Edits to a minibinder against a VanZ-like domain-containing protein

The target was a VanZ-like domain-containing protein from Katanobacteria.

Target sequence: MKTLSRWAPAIVICLIIFYSSARHGTAISQSYLWNYAANKAAHVFLYFLLCFTFYRGTKNVLSAIVLTVLYAMSDEFHQQFVPTRSGQLTDVLIDAVAAGTAGLILWTFYQDLPKKLKNWLNV

Starting binder sequence: SKAAAAIILALNKFIKAGLQILLPIVTEEGKIQIEANKHGSEETQREVKDYWEDAEQSTKRMIPHAEIAMAENEAIIAA

The two are predicted to dock like this:
Amino acid sequence: MKTLSRWAPAIVICLIIFYSSARHGTAISQSYLWNYAANKAAHVFLYFLLCFTFYRGTKNVLSAIVLTVLYAMSDEFHQQFVPTRSGQLTDVLIDAVAAGTAGLILWTFYQDLPKKLKNWLNV
Amino acid sequence: SKAAAAIILALNKFIKAGLQILLPIVTEEGKIQIEANKHGSEETQREVKDYWEDAEQSTKRMIPHAEIAMAENEAIIAA
Repeated sequence: MKTLSRWAPAIVICLIIFYSSARHGTAISQSYLWNYAANKAAHVFLYFLLCFTFYRGTKNVLSAIVLTVLYAMSDEFHQQFVPTRSGQLTDVLIDAVAAGTAGLILWTFYQDLPKKLKNWLNV
Repeated sequence: SKAAAAIILALNKFIKAGLQILLPIVTEEGKIQIEANKHGSEETQREVKDYWEDAEQSTKRMIPHAEIAMAENEAIIAA
């Protein structure tokens, strides 16, 4: 139970990412450009969050970054099997930048983080 | 290495820029939420205030910390 509770946020984020990748694009507005940008921004934000949740599970910044990038690679591989989706190497690179940004925050700015966030990460 | 320092410098510049945009947003939302809850229980008022003040102070601390990290990596590149 405690081990599952520690990893549960990472599992939830992974499920959200998988679910988002497995379905057709969501129309947020009538503009194609805004729908593309919004869906991409949401995807990048989810990988940013995933790195934080992996840190909660592993308690190690490097492990969190590596797991996040590995998940991004598996997600792009999975997208090749979704009829309306295709994986792109540039998407993995963007996701790696999101993971690296989160990792740098955890590595450099951990002591600056809000107290509630630090308590949550230290479960 | 100089290559690693350049990447870290670029990321810190990005983080600082994001924090500079975020700080006034957090400050203003904090004021709004504290005012919106001024008639709540003492516990609710304290929790709302503590949350938003902590968020604001966290953001304020990160900006000069990013500037220090930028200067450190600039020095590594220059050496």

All structures and binding outcomes here were predicted computationally, and none was measured.

Round 1 changed S to L at position 58, in the binder's second helix. The serine hydrogen bonded to the backbone of target D112 and rested against target P114. Judged against the running best, at that point the starting design, the edit weakened predicted binding and was dropped. The variant had no reliable pose. Leucine cannot make that hydrogen bond, and it may also have been too large to sit so near the target's backbone.

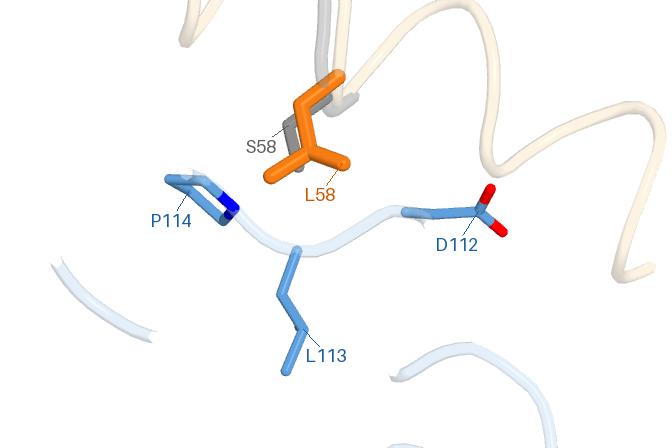
S to L at position 58, overlaid on the earlier pose near target D112, L113 and P114, with the old side chain gray, the new one orange and target residues blue. Here and below, any dashes link polar atoms that lie close in one sampled model; the text counts only contacts that most of the models share.

Round 2 changed A to K at position 66, in the second helix, where the alanine lay against target F109. The prediction was a regression from the running best, so alanine stayed. No dependable binding arrangement emerged. A long, charged side chain was probably a poor fit for a snug, nonpolar spot.

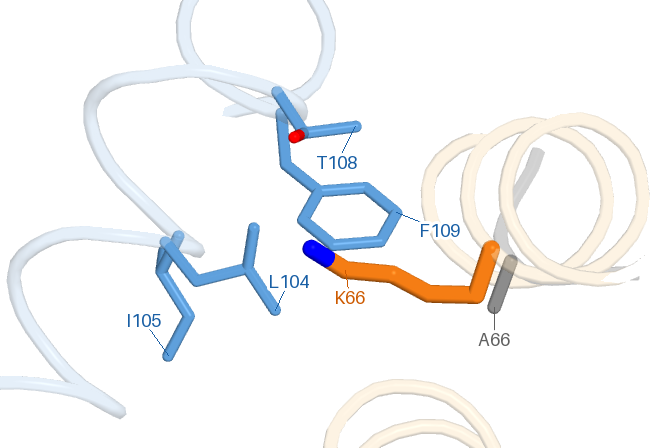
A to K at position 66, overlaid on the earlier pose near target L104, I105, T108 and F109.

Round 3 changed H to Y at position 65. This second-helix histidine contacted target T108 and F109 and hydrogen bonded to target D112. The variant underperformed the running best in the prediction and was set aside. Its placement was uncertain. Tyrosine can hydrogen bond too, but its polar group reaches farther out and perhaps could not meet D112 in the same way.

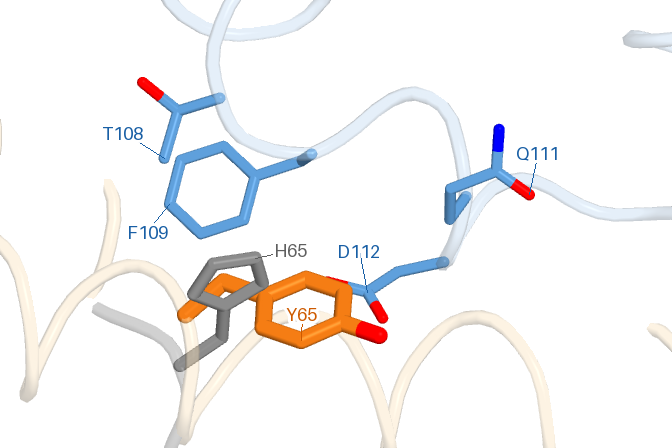
H to Y at position 65, overlaid on the earlier pose near target T108, F109, Q111 and D112.

Round 4 changed Y to D at position 51, in the second helix, where the tyrosine only grazed target K116. Judged against the running best, the edit improved predicted binding and was carried forward. The aspartate sat against K116 and formed a salt bridge with it. Trading a glancing contact for a pair of opposite charges was the likely source of the gain.

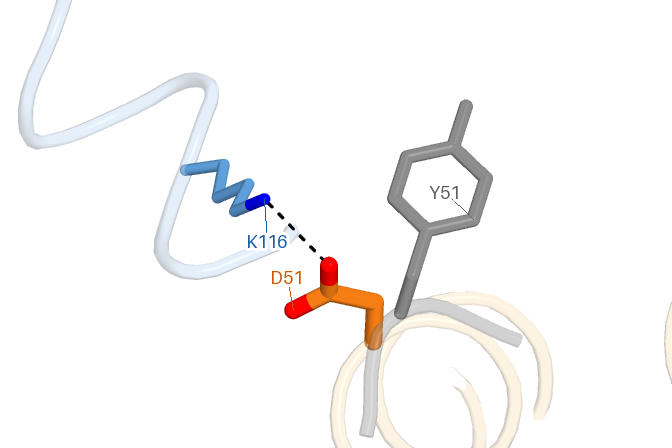
Y to D at position 51, beside target K116.

Round 5 changed K to Y at position 16, in the first helix. The lysine had no lasting contact with the target. The computed result was an improvement on the running best, and the edit was kept. The tyrosine made no lasting contact either, so the interface did not explain the gain.

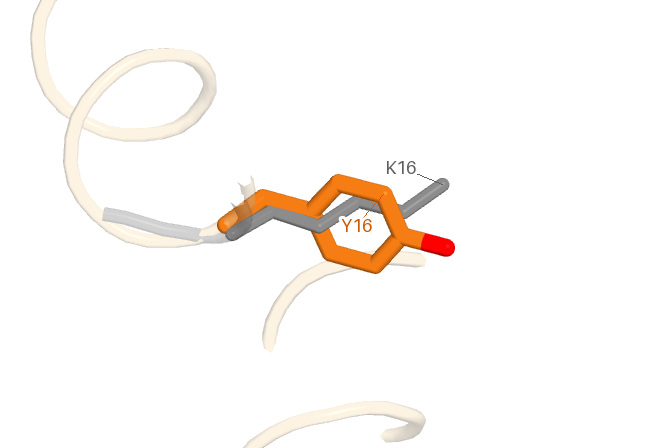
K to Y at position 16, with no target residue near enough to draw.

Round 6 combined N to Q at position 12, F to K at position 14 and A to V at position 66. In the first helix, N12 brushed target L104 and F109, and F14 lay against target T101. A66 touched target F109. The set was predicted to underperform the running best and was discarded.

Binder Q12 brushed only L104, K14 contacted target V97, and V66 still met F109. Elsewhere, binder H65 gained packing against target D112 while R61 lost it, and binder I15 and M62 came away from target F109 and L113, respectively. Looser nonpolar packing may have caused the decline, but no single edit could be blamed.

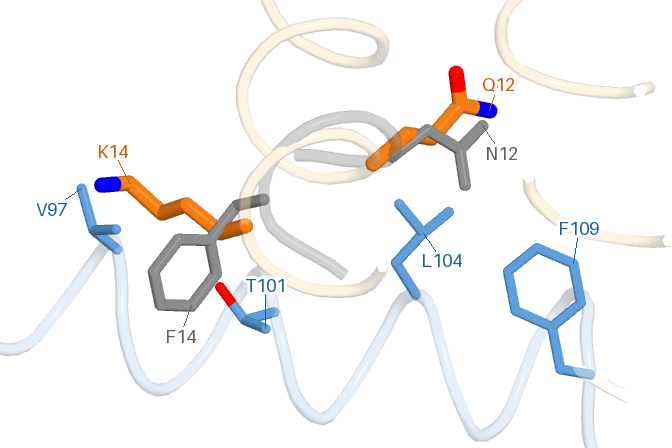
F to K at position 14 and N to Q at position 12, near target V97, T101, L104 and F109.

Round 7 changed L to Q at position 11, in the first helix. In the running best, this leucine sat against target G100. The edit diminished predicted binding relative to that design and was dropped. The glutamine only skimmed target V97, G100, T101 and L104. Glycine leaves a shallow patch on a helix, which a nonpolar leucine probably covered better than a polar amide could.

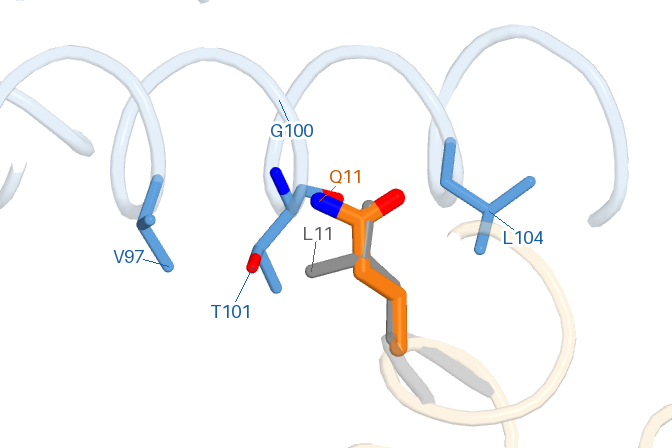
L to Q at position 11, near target V97, G100, T101 and L104.

Round 8 changed H to L at position 65, replacing the histidine that touched target T108 and F109 and hydrogen bonded to D112. The prediction was a large regression from the running best, so histidine stayed. Leucine held on to F109 alone. Binder R61 traded its packing against D112 for a salt bridge, and M62 lost target L113. Taken with the tyrosine result, this suggested that the site needed both histidine's shape and its hydrogen bonding.

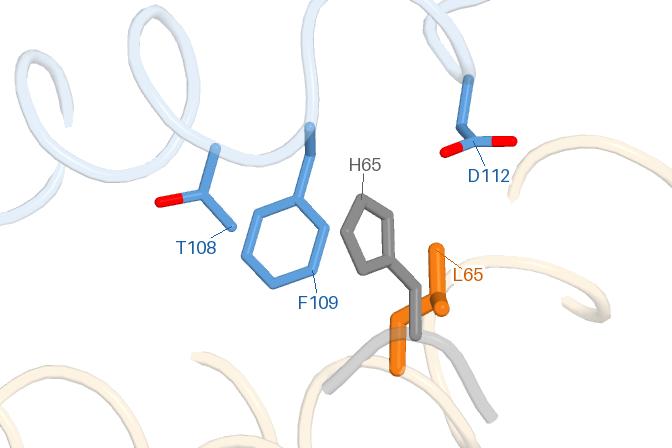
H to L at position 65, near target T108, F109 and D112.

Round 9 changed A to P at position 55, in the second helix, where the alanine lightly touched target P114. The variant was predicted to fall far short of the running best and was rejected. It could not be placed with confidence. Proline lacks the backbone NH that a helix relies on, so it probably distorted the stretch carrying binder D54 and S58.

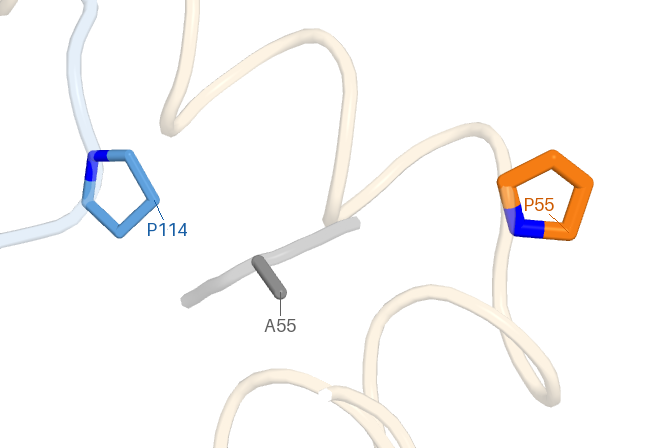
A to P at position 55, overlaid on the earlier pose near target P114.

Round 10 changed F to I at position 14, where the first-helix phenylalanine rested on target T101. Judged against the running best, the edit improved predicted binding and was carried forward. The isoleucine made only faint contact with target V97 and T101, so the contacts offered no clear explanation. A smaller nonpolar side chain may have let the helices settle together more easily.

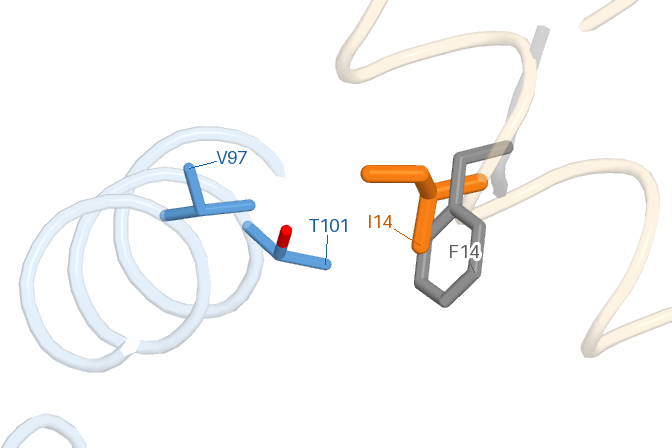
F to I at position 14, near target V97 and T101.

Round 11 combined N to L at position 12, A to R at position 55 and S to A at position 58. Binder N12 grazed target L104 and F109, A55 grazed P114, and S58 touched P114 while hydrogen bonding to the D112 backbone. The computed result was an improvement on the running best, and all three edits were kept.

Binder L12 now nestled against L104 and F109, A58 contacted target L113 and P114, and L11 picked up L104. R55 sat near target K116, a pairing of like charges that would normally be unfavorable. Better nonpolar packing plausibly drove the gain, though the edits were not tested separately. The serine's hydrogen bond was dispensable in this combination, which pointed to size as leucine's problem in round 1.

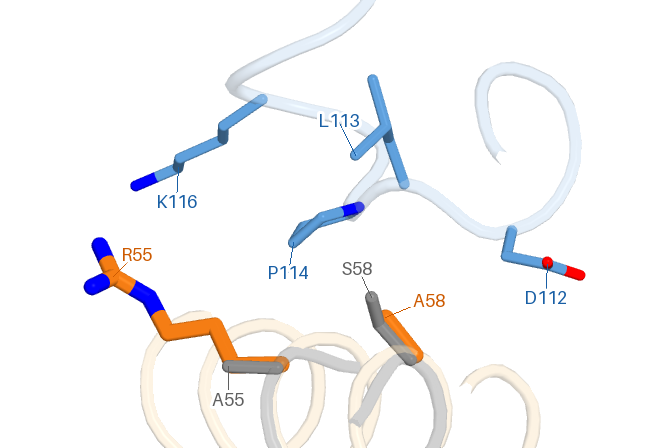
S to A at position 58 and A to R at position 55, near target D112, L113, P114 and K116.

Round 12 combined D to L at position 54, R to K at position 55 and R to A at position 61, all in the second helix. D54 lay against target P114 and K115 and hydrogen bonded to the K115 backbone. R55 was near target K116, and R61 both contacted target D112 and hydrogen bonded to its backbone. The set underperformed the running best by a wide margin in the prediction and was discarded. No trustworthy pose was found. Losing the side chains that held the target's backbone was a plausible cause, but each edit's share was unknown.

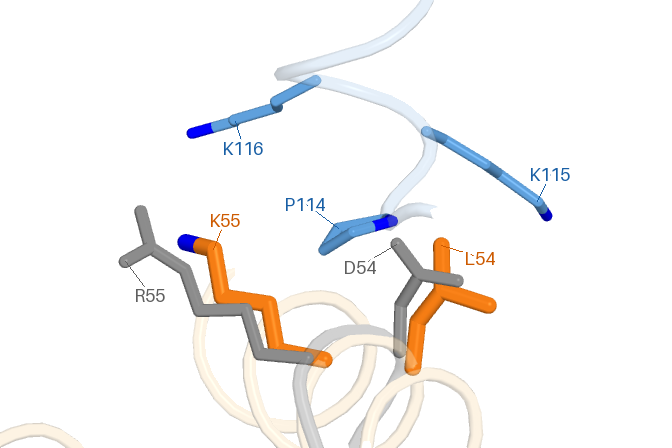
R to K at position 55 and D to L at position 54, overlaid on the earlier pose near target P114, K115 and K116.

Round 13 changed R to Y at position 61 alone, replacing the arginine that lay along target D112 and bonded to its backbone. Judged against the running best, the edit sharply diminished predicted binding and was dropped. The variant's position on the target was unresolved. A rigid, neutral ring probably could not reproduce arginine's flexible reach or its positive charge beside an acidic residue.

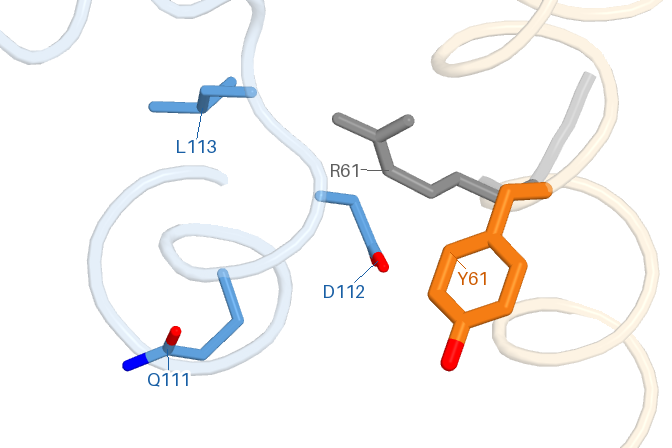
R to Y at position 61, overlaid on the earlier pose near target Q111, D112 and L113.

Round 14 changed A to Y at position 66, where the alanine faced target F109. The prediction was a large regression from the running best, and alanine was retained. There was no convincing pose. Aromatic rings often pair well, but tyrosine, like lysine earlier, probably needed more room than this site offered.

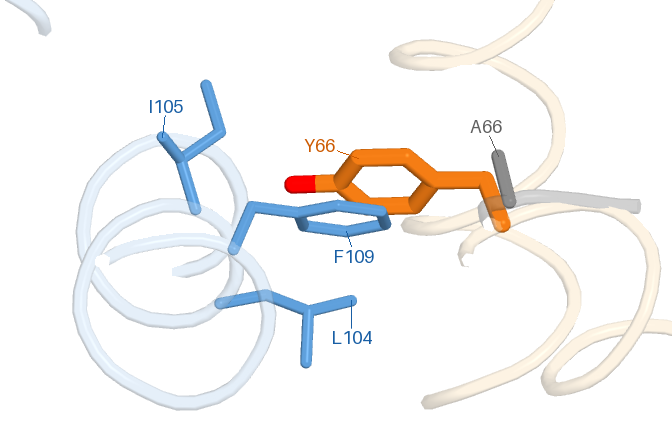
A to Y at position 66, overlaid on the earlier pose near target L104, I105 and F109.

Round 15 changed A to V at position 66, this time on its own, again replacing the alanine against target F109. The variant roughly matched the running best in predicted binding and was not adopted. Valine kept the F109 contact. Binder H65 gained packing against target D112 but lost T108, while I15 lost F109 and M62 lost L113. The site seemed to tolerate a little extra bulk without benefiting. This also hinted that valine alone had not caused the decline in round 6, although the surrounding sequence had since changed.

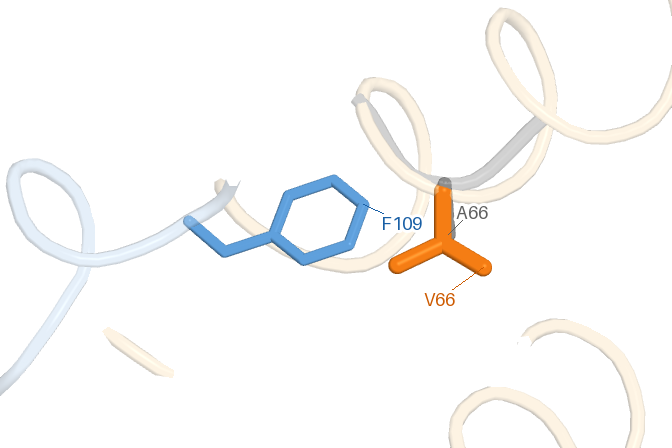
A to V at position 66, beside target F109.

Round 16 changed D to F at position 54. The aspartate touched target P114 and K115 and hydrogen bonded to the K115 backbone. Judged against the running best, the edit greatly weakened predicted binding and was rejected. No reliable complex emerged. Phenylalanine, like the leucine in round 12, could not accept that hydrogen bond, and it also removed a negative charge near the target's lysines. Either loss may have mattered.

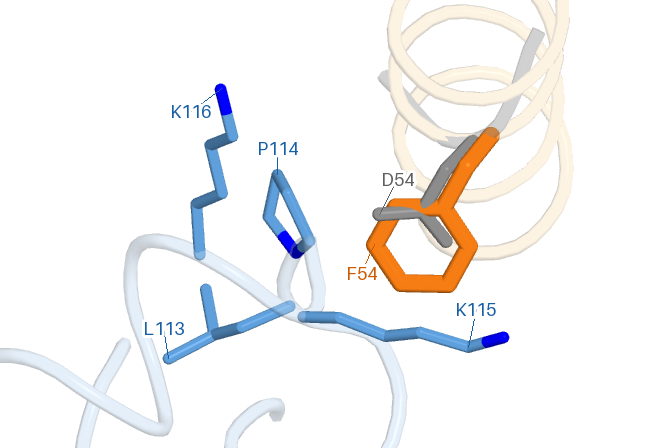
D to F at position 54, overlaid on the earlier pose near target L113, P114, K115 and K116.

Round 17 changed R to D at position 61, where the arginine rested against target D112 and hydrogen bonded to its backbone. The computed result was a steep regression from the running best, so arginine stayed. The new aspartate sat close to D112, binder H65 lost target T108, and R55 was no longer near target K116. Repulsion between the aspartates probably added to the cost of losing arginine's hydrogen bond, a loss shared by the alanine and tyrosine variants.

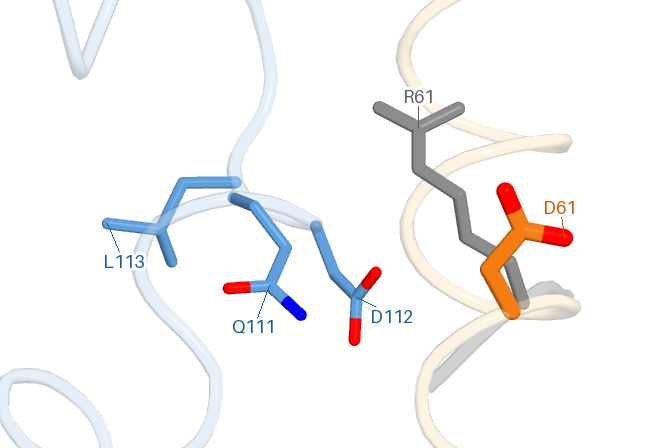
R to D at position 61, near target Q111, D112 and L113.

The best design overall came from round 11. It carried N to L at position 12, F to I at position 14, K to Y at position 16, Y to D at position 51, A to R at position 55 and S to A at position 58. It was predicted to bind far better than the starting design, with a confidently modelled interface.

Final binder sequence: SKAAAAIILALLKIIYAGLQILLPIVTEEGKIQIEANKHGSEETQREVKDDWEDREQATKRMIPHAEIAMAENEAIIAA

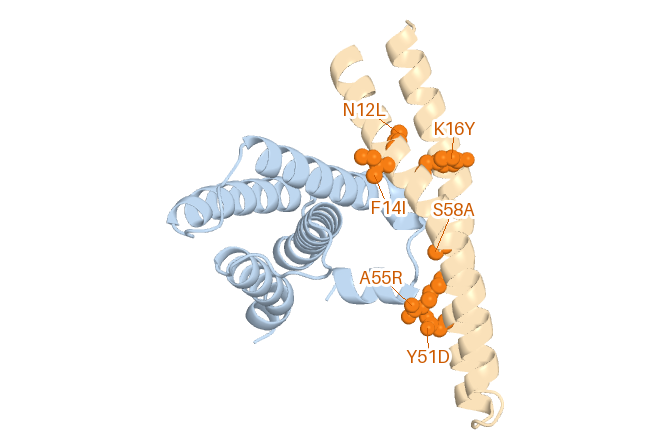
The whole final complex, with the target pale blue, the binder pale orange and the side chains that differ from the start as orange spheres.

Taken together, the predictions favored nonpolar coverage of the target helix from G100 to F109, supplied by binder I8, L11, L12 and I15, with M62 spanning target F109 to L113. Small side chains suited the tight spots: alanine at binder position 58 by target L113 and P114, and alanine or valine at 66 by F109. Isoleucine was preferred to phenylalanine at 14, and tyrosine to lysine at 16, for reasons the contacts left open.

From target D112 to K116, the predictions favored specific polar partners: binder H65 for D112, R61 for the D112 backbone, D54 for the K115 backbone and D51 for the charge of K116. They disfavored replacing H65, R61 or D54, and above all argued against an acid facing D112, a large ring at 54, 61 or 66, leucine at 65 and proline within the second helix. More modestly, they disfavored leucine at 58 and a polar side chain at 11.